Substitutions in a minibinder against a Duganella lactea HxlR-type protein

The starting design was a 67-residue minibinder modelled with three helices against an HTH hxlR-type domain-containing protein from Duganella lactea, possibly just one domain of it.

Target sequence: MARNILSDRLRKLVDAGVLQMQMASDGTSYQEYVLTAQGESLFPVMVALRQWGERHLFAKGERHSVLVDRNTGKAIPQMRPHAVDGAVLPAGRTEVRKVR

Starting design: MTEKEQLKADFEFFMAIADSIFVEGKLTLRRLDELVKEYSGADSKAVARMMGFVFGVEDDDDEEEEQ

The binder's first helix lay across a hydrophobic surface running from target L35 to F58, and the following loop paired its backbone with target Y33. The second and third helices gathered around target L6, and the acidic tail reached target R9 and K12. All structures and binding outcomes here were computed, not measured. Residues belong to the binder unless marked as the target's.

The first step, F55W with V57L, left computed binding about the same. Tryptophan at the end of the third helix kept target L13 and L42 and added M46, while leucine in the tail added target R9. Neighbouring tail contacts were lost, perhaps offsetting the gains, and the starting design stayed.

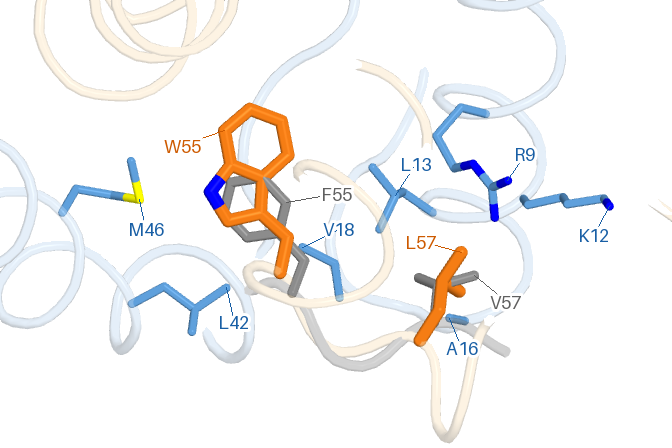
F55W and V57L near target R9, L13, L42 and M46, with old side chains gray, new ones orange and target residues blue. Each close-up shows one of several predicted models, with close polar atoms joined by dashes; the text counts only contacts that most of the models share.

Next came E12R with L27K, and computed binding fell sharply. The model could not place the binder reliably, so the new contacts were unknown. Arginine might have suited nearby target E62, but lysine put a charge where a loop leucine had rested on target L10, a plausible source of trouble.

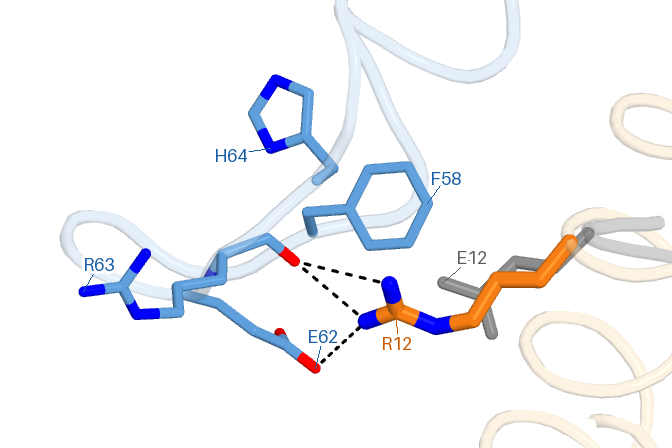
E12R near target F58 and E62.

F22I with L32V was expected to hurt. Isoleucine in the first helix kept target L35, F43 and M46 but no longer reached L42, while valine in the second helix still met target L6. Both side chains were smaller and probably filled their sites less well.

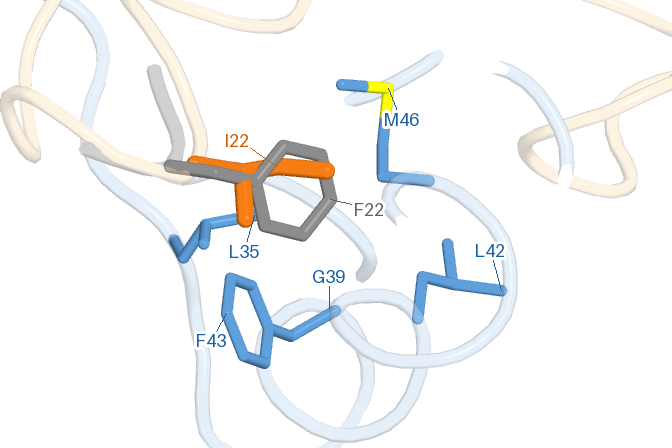
F22I near target L35, L42, F43 and M46.

L27I with S44E was predicted to stabilize the complex. Isoleucine preserved the backbone hydrogen bonding to target Y33 and the contact with L10, and now also leaned against Y33. Glutamate in the third helix kept target L6 but lost A2. Nearby, L29 settled onto target S7 and Y33, suggesting a snugger fit around the loop. Both substitutions were carried forward in the best design so far.

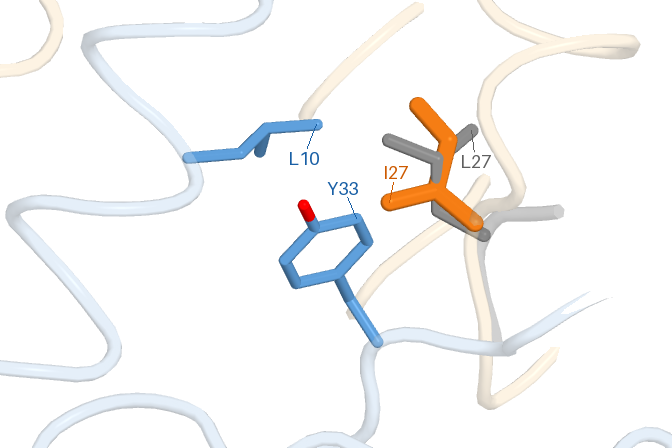
L27I near target L10 and Y33.

With A18S and A48G, computed binding went down steeply. Position 18 in the first helix only grazed target M46 either way, while glycine in the third helix gave up alanine's contact with target I5. Serine and glycine both favor helices less than alanine does, so the cost may partly have been in the binder's own fold.

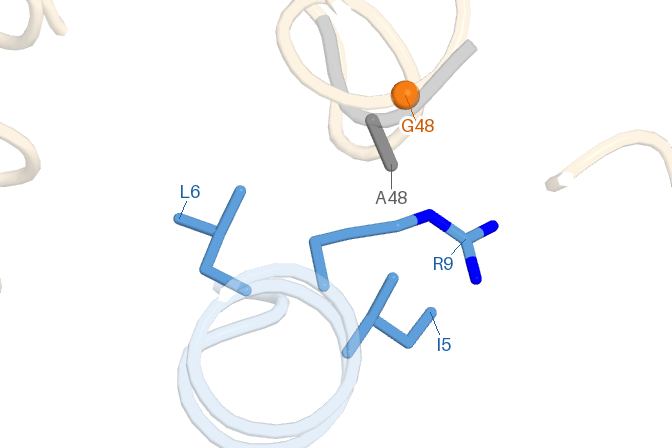
A48G near target I5, L6 and R9.

L7F with F22Y raised computed binding. Phenylalanine, early in the first helix, added target W52 to the existing contact with L57. Tyrosine retained the old ring's hydrophobic neighbours and hydrogen-bonded to the backbone of target G39, giving its hydroxyl a partner at an otherwise greasy site. Either could have contributed, and both joined the best design so far.

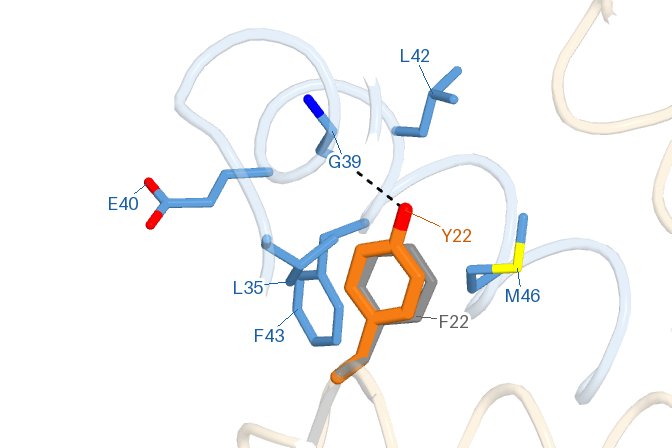
F22Y near target L35, G39, L42, F43 and M46.

L29E, made alone, had no clear effect on predicted binding. In the second helix, leucine's packing against target S7 and Y33 gave way to hydrogen bonds with the same residues. The site apparently accepted either chemistry, and leucine stayed.

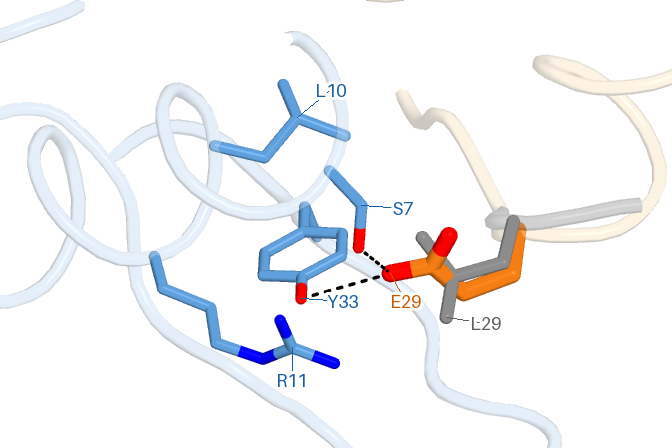
L29E near target S7 and Y33.

The pair D19S and K26L was predicted to destabilize the complex. Serine in the first helix reduced a salt bridge with target R50 to a hydrogen bond. Leucine in the loop abandoned the salt bridge with target E32 and touched V34 instead. Losing charge pairing was a likely cost, though the two effects were not separated.

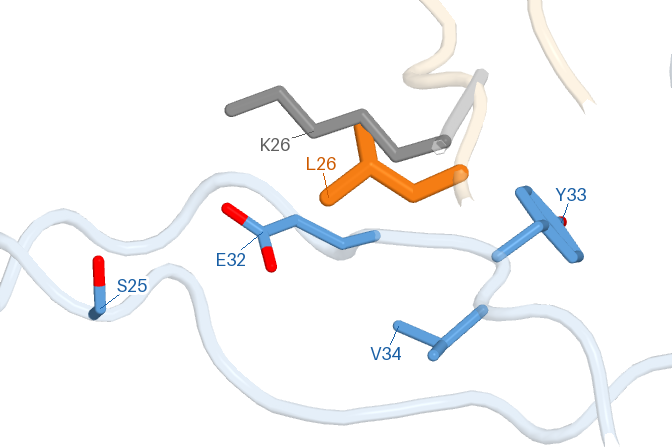
K26L near target E32 and V34.

G25Q with V57I left computed binding essentially level. Loop position 25 remained only marginally in touch with target V34, and isoleucine met target K12 and L13 just as valine had. The added atoms found no new partners, and neither substitution was kept.

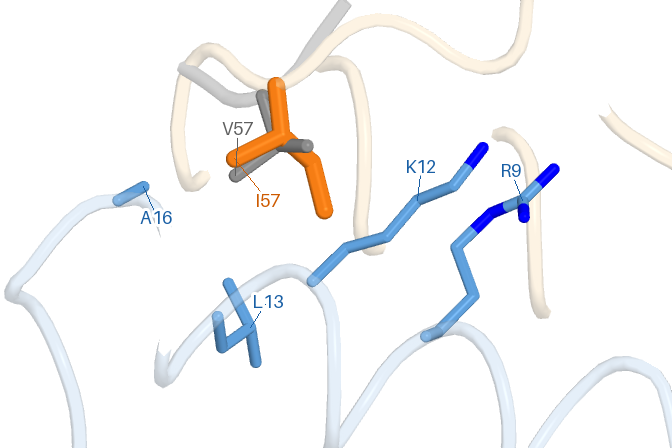
V57I near target K12 and L13.

Y22F with I27L, restoring the starting residues at both positions, lowered computed binding. The hydrogen bond to target G39 disappeared, as did side-chain packing on target Y33. Since F7 and E44 were still present, this suggested that at least one of Y22 and I27 had mattered in the earlier gains.

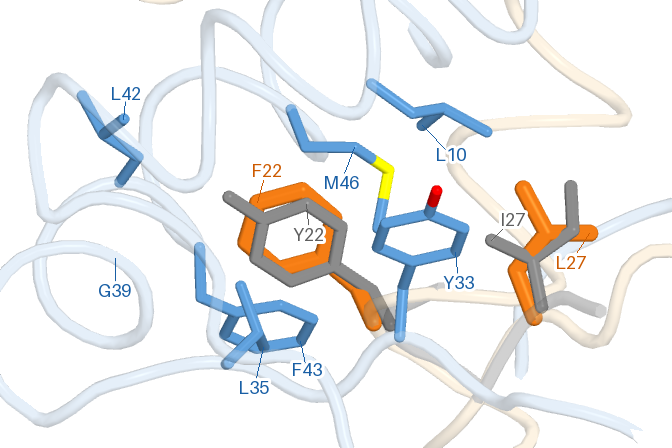
Y22F and I27L near target L10, Y33, G39 and F43.

K26M with D60H made little difference to predicted binding, and neither was adopted. Methionine still lay against target E32 without the salt bridge, and histidine in the tail lost the salt bridge to target K12. These charge pairs looked dispensable, which cast suspicion back on D19S or the particular fit of leucine at 26.

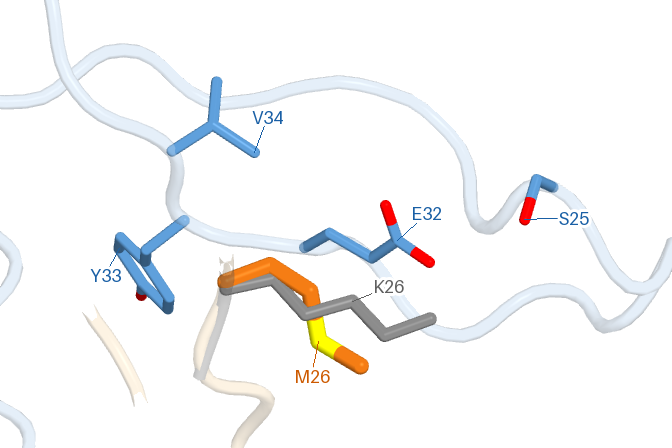
K26M near target E32.

After F7E with F55M, computed binding was again about unchanged, so neither was kept. Glutamate lost target W52 and scarcely reached L57, while methionine held target L13, L42 and M46 but not V18. Unless methionine was compensating, the ring at 7 added little, pointing to tyrosine as the more useful half of L7F with F22Y.

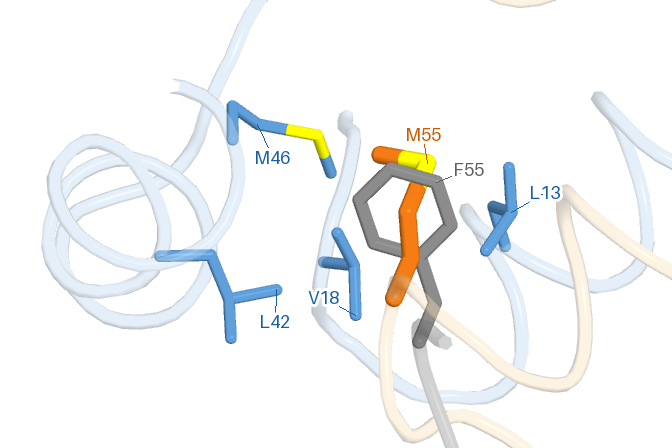
F55M near target L13, V18, L42 and M46.

E12Q with L32H was expected to weaken binding. Glutamine kept the contact with target F58, whereas histidine kept target L6 but lost S7, and R30 came away from target Y30. Like the earlier valine, a polar ring may have fitted position 32 less well than leucine, although neither was tested alone.

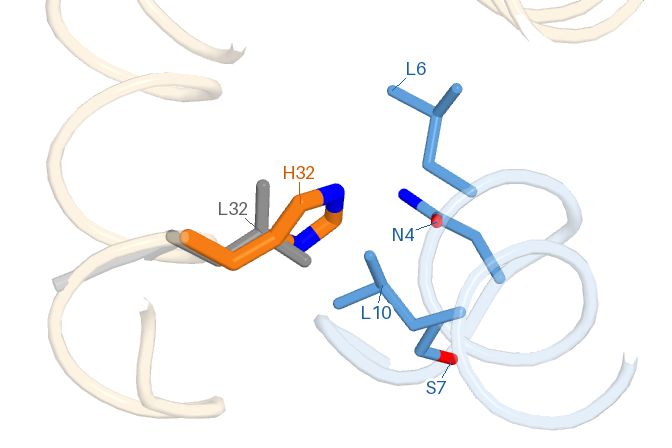
L32H near target L6 and S7.

I27V with F55Y sent computed binding far down. Valine kept the same partners as isoleucine, and tyrosine lost only target M46, so the contacts hardly accounted for so large a drop. One possibility was that the hydroxyl sat badly among target L13, V18 and L42, where tryptophan and methionine had been tolerated.

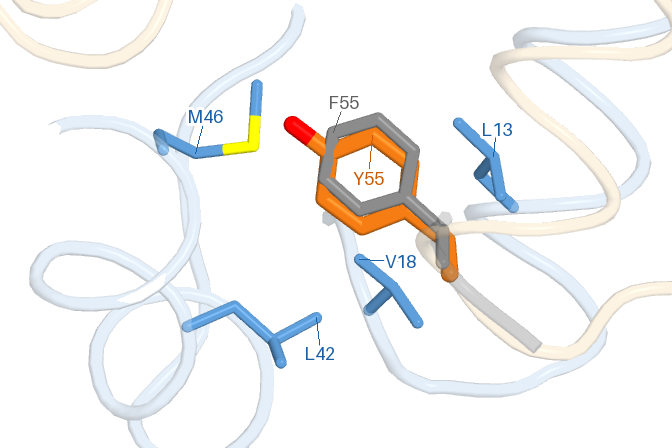
F55Y near target L13, V18, L42 and M46.

I27A with D59E was predicted to hurt. Alanine retained the backbone pairing but lost side-chain contact with target L10 and Y33, while glutamate preserved the tail's salt bridge to target R9. Lost packing was the likelier cause. Because this deeper cut at 27 cost less than the step with valine, it also hinted that F55Y had driven that larger fall.

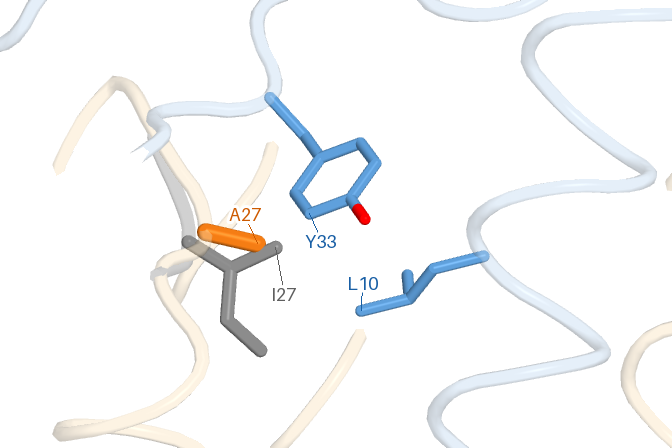
I27A near target L10 and Y33.

I21L, a single substitution in the first helix, made computed binding go up. Leucine touched target L19 and L35 just as isoleucine had, but K8 gained a hydrogen bond to the backbone of target L57, F14 reached target M46, and Y22 reached target E40. Leucine's different branching and greater helix preference may have seated the helix better. This became the best design so far.

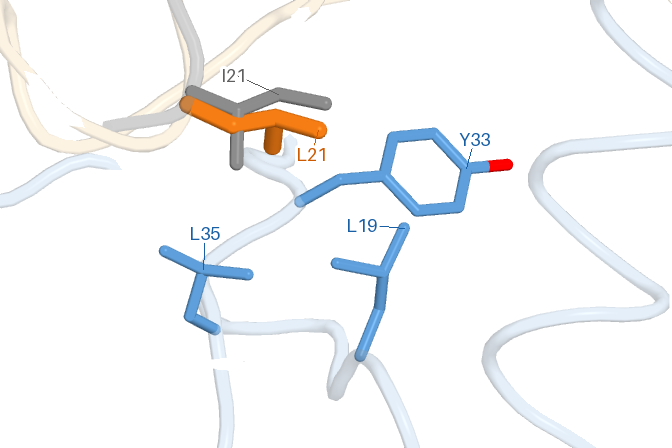
I21L near target L19, Y33 and L35.

Y22F with I27L was then tried on this new background, and computed binding went down again. The hydrogen bond to target G39 and the side-chain packing on Y33 were lost as before, and L29 and L32 both left target S7. Leucine at 21 evidently did not replace what the pair provided.

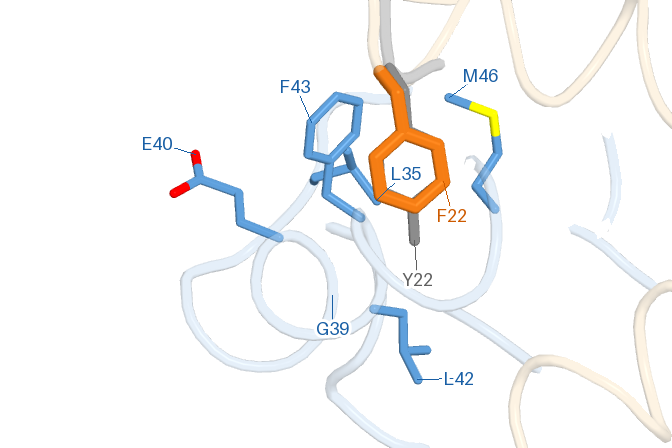
Y22F near target L35, G39, F43 and M46.

Y22W with R30Y was predicted to make the complex less stable. Tryptophan kept most of tyrosine's contacts, including a hydrogen bond to target G39, but lost E40. In the second helix, tyrosine gave up arginine's hydrogen bond and packing with target Y30. Either the bulkier ring at 22 or that lost attachment could have been responsible.

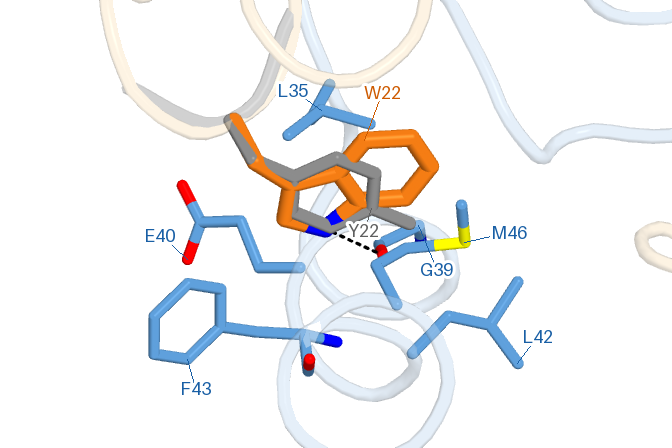
Y22W near target G39, E40, F43 and M46.

K8I with Y22A brought a large drop in computed binding. Isoleucine still lay on target L57 and F58 but lost the hydrogen bond to the L57 backbone and the salt bridge to target E62. Alanine kept only target M46, vacating the site tyrosine had filled. The first helix had thus lost contacts at both ends.

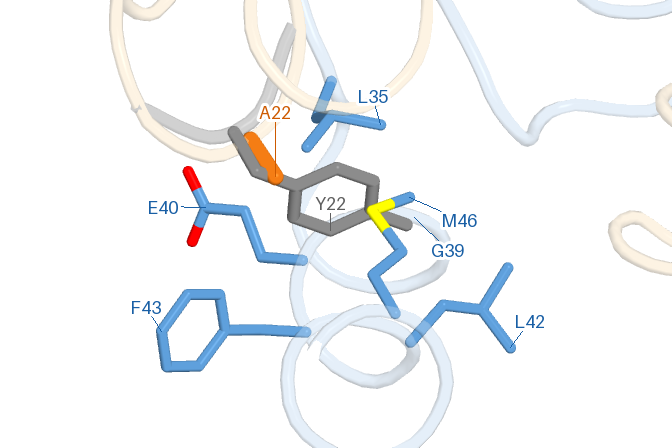
Y22A near target L35, G39, L42, F43 and M46.

The best design overall carried L7F, I21L, F22Y, L27I and S44E. Its computed binding was far above that of the starting design, and its interface was confidently predicted.

Final design: MTEKEQFKADFEFFMAIADSLYVEGKITLRRLDELVKEYSGADEKAVARMMGFVFGVEDDDDEEEEQ

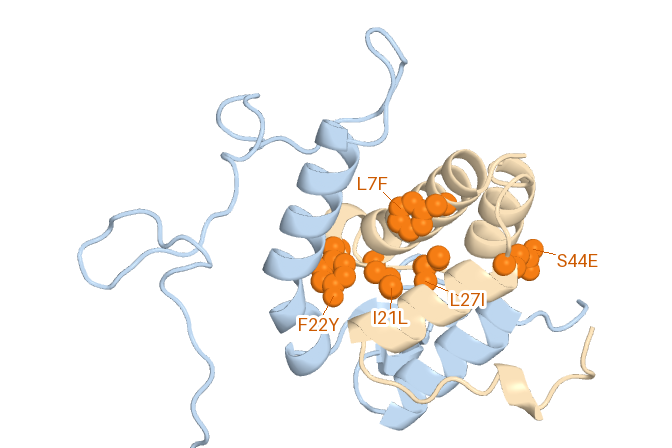
The whole final complex, with the target pale blue, the binder pale orange and side chains that differ from the start as orange spheres.

For this target, the predictions favored a hydrophobic first helix with tyrosine at 22, packed among target L35, L42, F43 and M46 and hydrogen-bonded to G39. Beside it they favored leucine at 21, the only gain traced to a single substitution. They also favored isoleucine at 27 against target L10 and Y33, leucine at 32 against target L6, and a largely nonpolar side chain such as phenylalanine at 55. K8, D19 and R30 looked worth keeping for their polar contacts with target E62, R50 and Y30 respectively, while positions 7, 29, 57 and 60 appeared more forgiving.

The predictions argued against smaller side chains at 22, 27 or 32, a charge at 27, tyrosine at 55, and replacing the helical alanines at 18 and 48 with serine and glycine. Those warnings all came from paired substitutions, so blame for any single one remained an inference.